The target is a bacteriocin immunity protein from Lactobacillales, or possibly one domain of it. The site is mostly helical, with a hydrophobic patch bordered by polar and charged side chains.

Target sequence: MMESQKAEEMMDQISQAYGDKEIQELPEVQKFLLVNAQLLEKTEACGLVATKICKEIALYAFSHQRSFPKALGELHSQLKHEAMKYDATAMAAILLPVWF

Starting nanobody (VHH): QVKLQQSGGGLVQPGGSLRLSCAASESIASAVVTGWYRQAPGNQRELVATIFSSGRTYYADSVKGRFTISRDNAKNTVYLQMNNLEPGDTAVYYCNLIRLTTPTDLAEYWGQGTQVTVSS

Folding the sequences together gives this model.
């Protein structure tokens, strides 16, 4: 897949998560999605962006065990492979806790 | 401080069309995302459409294929073209604009609201 096409697909995935009704009520989640959307638009650094988002989602899941949005899990699943390809040493940091 | 001035609402028959405008007092080129929300009486506000600075868009399922969001950076204006309107589209529509003021902080701005009424 061409890098620019990969970046376009990733922007679509981020914008779908941003539009999710549950995520729309979560300012903290909106914020890290928008920060990373801007980074992706400026740089097309798909591996870096996927890694940053997956790490933020994992941190969110750890601190919000009872209220984890389904759409955030979907985004993590969509980005996980690209993140693991980019930074294999960060696998534990980007995995969701087993109880999710 | 960004001010958002909305226009273009009104009364329209089912099947009709309207175009909403949202003019910003400053450049919108730096906005990471702009969008349209709507709120009908007795309901929570819902997202209708967004457009990111890259041009990527999102639409709520209820409006896909009928509504089109666009932006004109030269005119500092965001538009919502609403076609094939239905009574269920009746609501007050709000535009918003979000900027990153620092790498970790957002500034969020809202328009004043514009009534759209779809009635036979």
């Amino acid at each position: 897949m061409m890098e620019s096409q990969k970046a376009e697909e990733m922007m679509d995935q981020i914008s779908q998560a941003y539009g999710d009704k549950e995520i729309q009520e979560l300012p903290e989640v909106q914020k890290f999605l928008l920060v990373n959307a801007q980074l992706l638009e400026k740089t097309e650094a798909c591996g870096l962006v996927a890694t940053k988002i997956c790490k933020e989602i994992a941190l969110y899941a750890f601190s919000h065990q009872r209220s984890f949005p389904k759409a955030l899990g979907e985004l993590h699943s969509q980005l996980k492979h690209e993140a693991m390809k980019y930074d294999a040493t960060a696998m534990a940091a980007i995995l969701l806790p087993v109880w999710f | 401080q960004v001010k958002l001035q909305q226009s273009g609402g009104g009364l329209v028959q089912p099947g009709g069309s309207l175009r909403l405008s949202c003019a910003a007092s400053e450049s919108i080129a730096s906005a990471v995302v702009t969008g349209w929300y709507r709120q009908a009486p007795g309901n929570q506000r819902e997202l209708v459409a967004t457009i990111f600075s890259s041009g990527r868009t999102y639409y709520a399922d209820s409006v896909k294929g009928r509504f089109t969001i666009s932006r004109d950076n030269a005119k500092n204006t965001v538009y919502l073209q609403m076609n094939n309107l239905e009574p269920g589209d009746t609501a007050v529509y709000y535009c918003n604009l979000i900027r990153l003021t620092t790498p970790t902080d957002l500034a969020e701005y809202w328009g004043q609201g514009t009534q759209v009424t779809v009635s036979s």

Numbering is sequential along each chain, not by an antibody scheme. All structures here are computed, and every outcome is a prediction from the modelled interface, not a measurement. Each variant is compared with the template, meaning the best design so far.

## Variant 1

S53D and R56N in CDR2, with D105G in CDR3, send computed binding sharply down. No reliable pose emerges. In the template, binder S53 hydrogen-bonds to target E41, R56 forms salt bridges with target E8 and D12, and D105 pairs with target K31. Removing those bridges and putting an acid near E41 could each hurt.

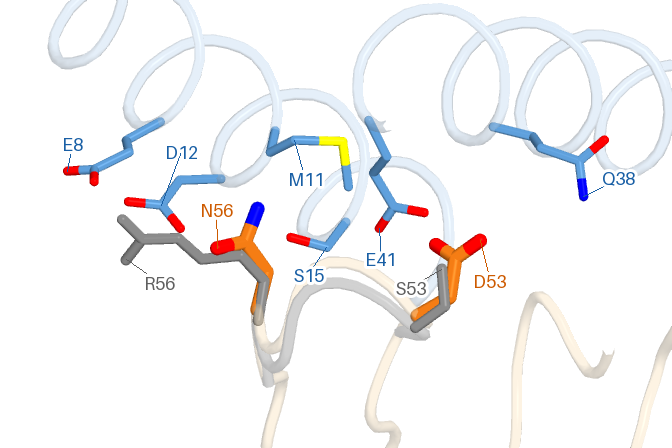
R56N and S53D laid onto the earlier pose near target E8, D12 and E41, with old side chains gray, new ones orange and target residues blue. Dashes in these pictures mark polar contacts in a single prediction; some don't hold up in repeat predictions, and the text doesn't count them.

## Variant 2

With F52L in CDR2 and T104H in CDR3, predicted affinity is far lower, and the pose is uncertain. Binder F52 covers target M11, S15, Y18, L34 and A37, a patch leucine may be too small to fill. T104 bonds to target K31 through its backbone, and its replacement could also matter.

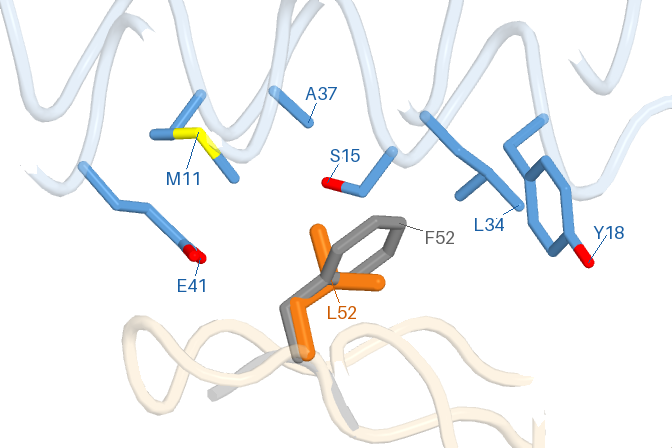
F52L laid onto the earlier pose beside target M11, Y18 and L34.

## Variant 3

T50V, F52W and S53R, all in CDR2, improve the modelled interface. Binder W52 keeps most of the phenylalanine's packing, trades target Y18 for E41, and hydrogen-bonds to target S15, which phenylalanine's ring cannot do. V50 only grazes target Y18, while R53 loses the bond to E41 and sits near the like-charged target K42. Tryptophan looks the likeliest benefit, though this variant does not isolate it. All three changes enter the template.

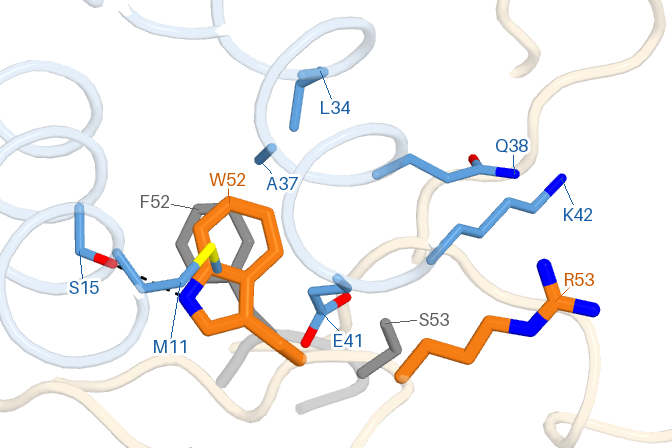
F52W and S53R with target M11, S15, L34, E41 and K42.

## Variant 4

R53H in CDR2 and I98V in CDR3 take computed binding up. Binder H53 makes a backbone hydrogen bond to target E41, and the likely repulsion from target K42 is gone. The shorter V98 only brushes target Y18 and L34, where isoleucine rested against L34. Both changes carry forward.

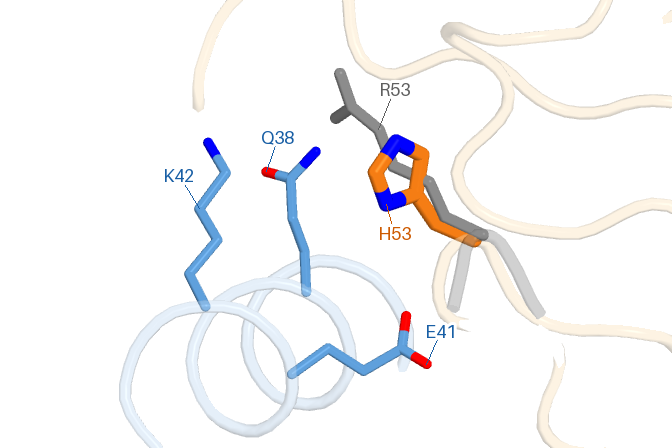
R53H near target Q38, E41 and K42.

## Variant 5

Under H53R alone, the modelled interface deteriorates. The arginine makes only glancing contact with target Q38 and E41, and the backbone bond to E41 disappears. Histidine therefore seems the better fit and stays in the template.

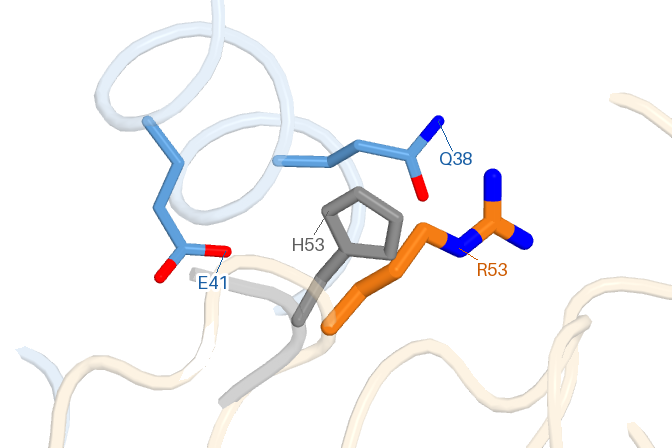
H53R beside target Q38 and E41.

## Variant 6

Predicted affinity is much lower with W52F. Phenylalanine still meets target M11 and S15, but loses the S15 hydrogen bond and the packing against L34, A37 and E41. Binder framework residue Q44 also loses its bond to the target K21 backbone. This single change supports a role for tryptophan's larger ring and its NH donor.

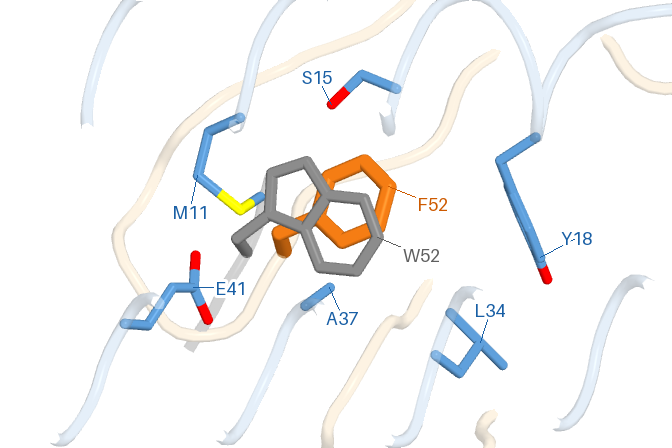
W52F among target M11, S15, L34, A37 and E41.

## Variant 7

V33Y in CDR1 plus Y58N in CDR2 makes the modelled interface deteriorate badly, leaving no dependable pose. Binder V33 lies just within reach of target Y18 and L34, so tyrosine may crowd that spot. Asparagine also removes the ring that Y58 lays against target S15 and Q16. Either could be responsible.

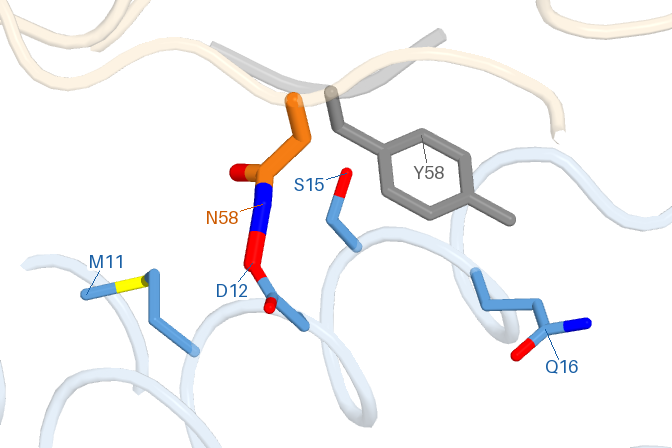
Y58N near target D12, S15 and Q16.

## Variant 8

Pairing W52F with T104S brings computed binding down steeply. Binder S104 keeps the backbone bond to target K31, and D105 gains a salt bridge there. F52 again contacts only target M11 and S15, which probably explains the drop.

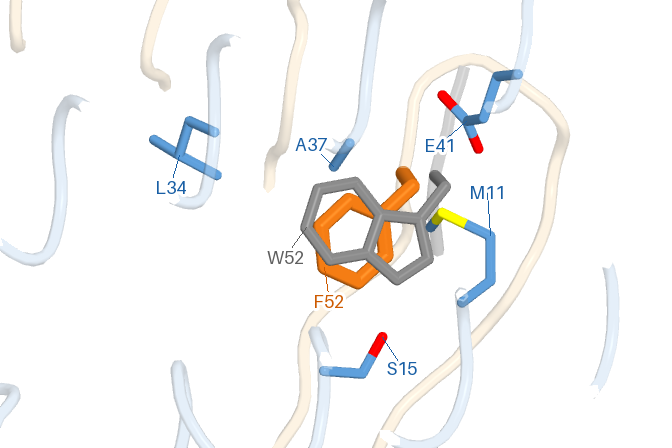
W52F facing target M11, S15 and L34.

## Variant 9

V32Y in CDR1 gives far lower predicted affinity. Valine simply rests against target Q38, whereas tyrosine adds packing on L34 and A37 and hydrogen bonds to E41 and the backbone of A37 and Q38. However, binder S54 loses its packing and backbone bond with target E41, and Q44 loses its bond to target K21. The bulky ring may gain its contacts by displacing more useful ones.

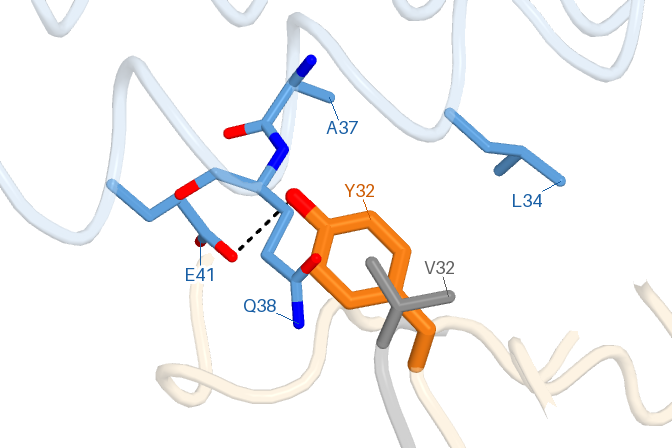
V32Y against target L34, A37, Q38 and E41.

## Variant 10

The modelled interface deteriorates markedly with W52F and T101V. Binder position 101, in CDR3, has no lasting target contact as either residue. F52 shows the same shrunken footprint and missing bond to target S15, making it the likely cause.

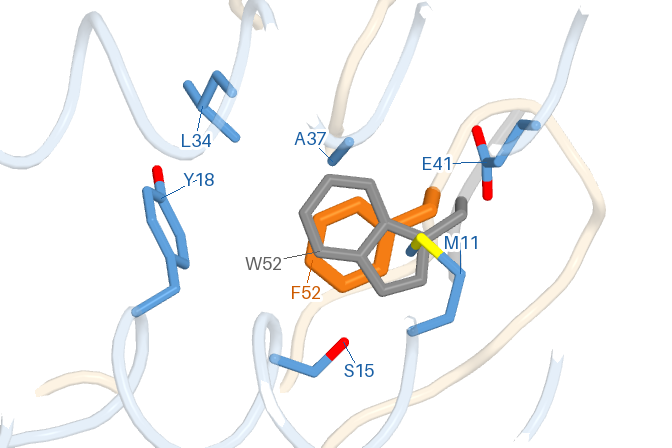
W52F with target M11, S15, Y18 and L34.

## Variant 11

W52A sends computed binding a long way down, and the model cannot place the binder with confidence. A methyl group presumably leaves the patch around target M11, L34 and A37 uncovered, and it cannot hydrogen-bond to S15.

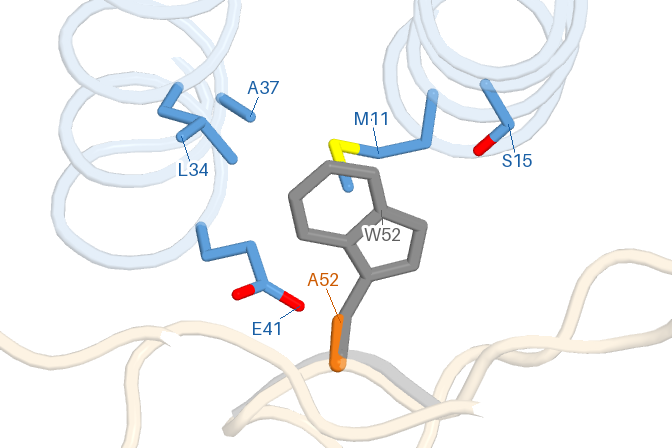
W52A laid onto the earlier pose near target M11, S15, L34 and A37.

## Variant 12

For V32D, predicted affinity is lower. Aspartate replaces valine's packing on target Q38 with a hydrogen bond, while binder L100 shifts from Q38 toward target L34 and Q44 loses its bond to target K21. One bond may not repay the cost of stripping water from a charge here.

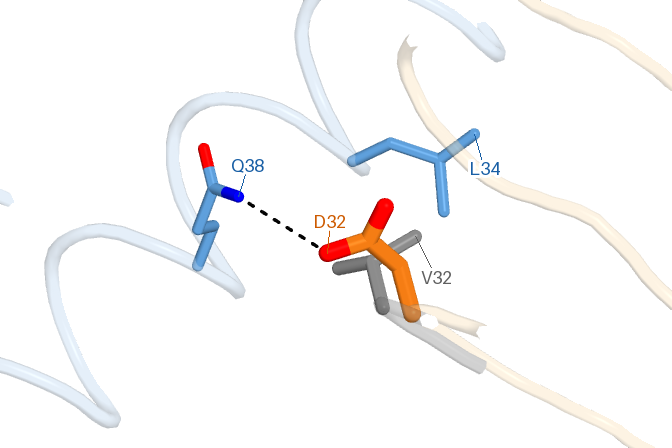
V32D beside target L34 and Q38.

## Variant 13

Combining W52F with L106G in CDR3 makes predicted affinity much lower, with no trustworthy pose. Besides the loss of tryptophan, glycine removes the side chain that leans on target K31 and may loosen the loop. Its own cost is unclear, since W52F alone is already very damaging.

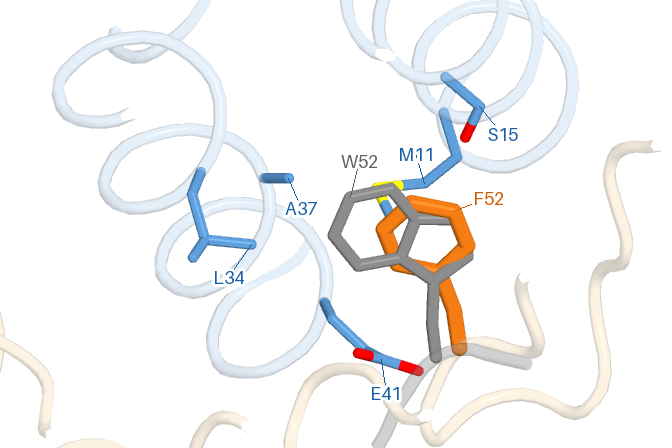
W52F near target M11, S15, A37 and E41.

## Variant 14

Computed binding goes down with Y58S, P103I and T104I. Binder S58 hydrogen-bonds to target D12 and Q16 but gives up the ring's packing on S15 and Q16. In CDR3, I103 loses proline's faint contact with target V35, and I104 lacks the backbone bond to target K31. The new bonds apparently fail to offset these losses.

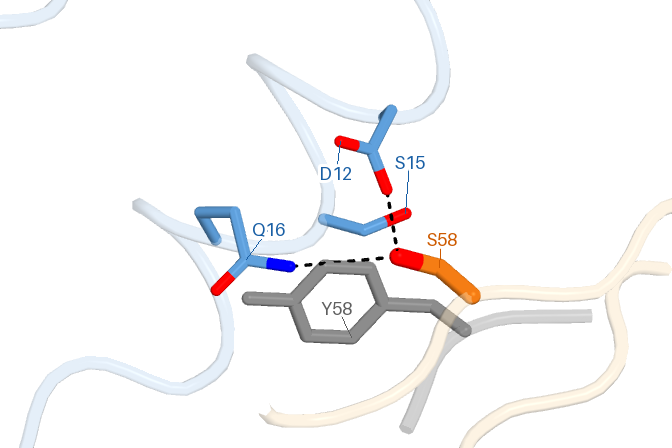
Y58S with target D12, S15 and Q16.

## Variant 15

With W52F, H53D and V98I, the modelled interface deteriorates severely and no convincing pose remains. Binder I98 restores a starting residue, but the tryptophan is gone and D53 puts an acid where histidine bonded to target E41. Repulsion may add to the known cost of W52F.

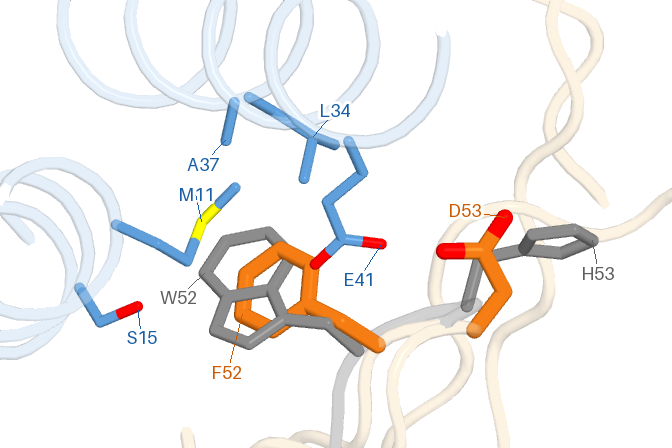
W52F and H53D near target M11, S15, L34 and E41.

## Variant 16

L100Q in CDR3 makes predicted affinity higher. Leucine packs against target V35 and Q38, while glutamine hydrogen-bonds to Q38. A neutral amide seems to suit this polar neighbour, even though binder L106 loses its contact with target K31. The change is kept.

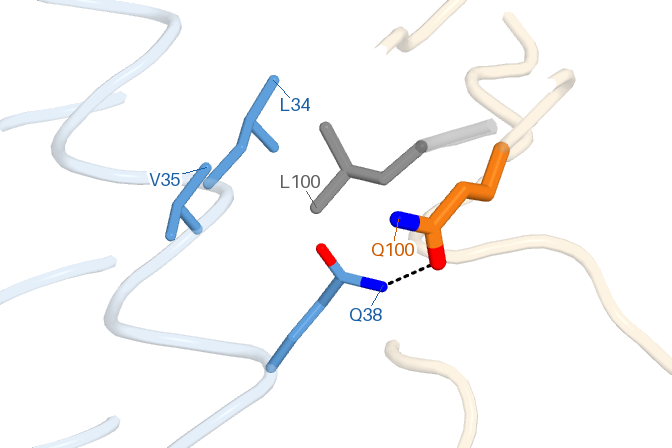
L100Q beside target L34, V35 and Q38.

## What the target wants

Variant 16 is the best design overall, carrying T50V, F52W, S53H, I98V and L100Q. Its modelled interface is confident, and its predicted affinity is far higher than the starting nanobody's.

Final sequence: QVKLQQSGGGLVQPGGSLRLSCAASESIASAVVTGWYRQAPGNQRELVAVIWHSGRTYYADSVKGRFTISRDNAKNTVYLQMNNLEPGDTAVYYCNLVRQTTPTDLAEYWGQGTQVTVSS

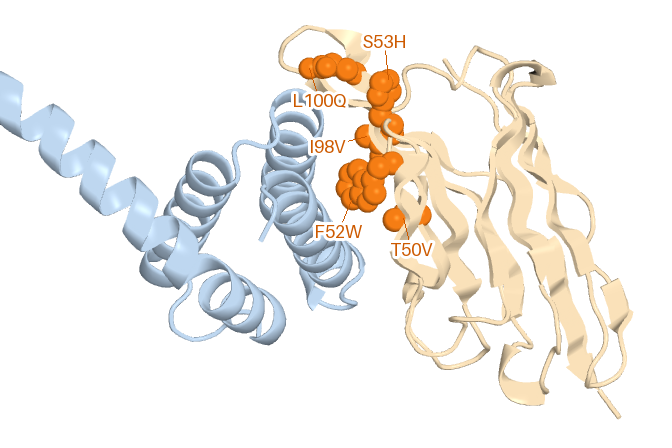
The final complex, with the target pale blue, the binder pale orange and side chains that differ from the start as orange spheres.

Above all, the predictions favor tryptophan at binder position 52, covering target M11, L34 and A37 while hydrogen-bonding to S15. They prefer histidine to arginine at 53, a small nonpolar valine at 32, and glutamine at 100 to bond with target Q38.

The best model also relies on binder S54 bonding to target E41, R56 meeting the acidic E8 and D12, and Y58 lying across D12, S15 and Q16. Binder L106 rests on target L34, and framework residues Y37, Q44, R45 and L47 hold target G19, K21 and Q24. None of these binder positions is tested alone.

The predictions argue against shrinking position 52, putting tyrosine or aspartate at 32 and, less certainly, placing an acid at 53. Extra hydrogen bonds seem to help only when the surrounding fit survives.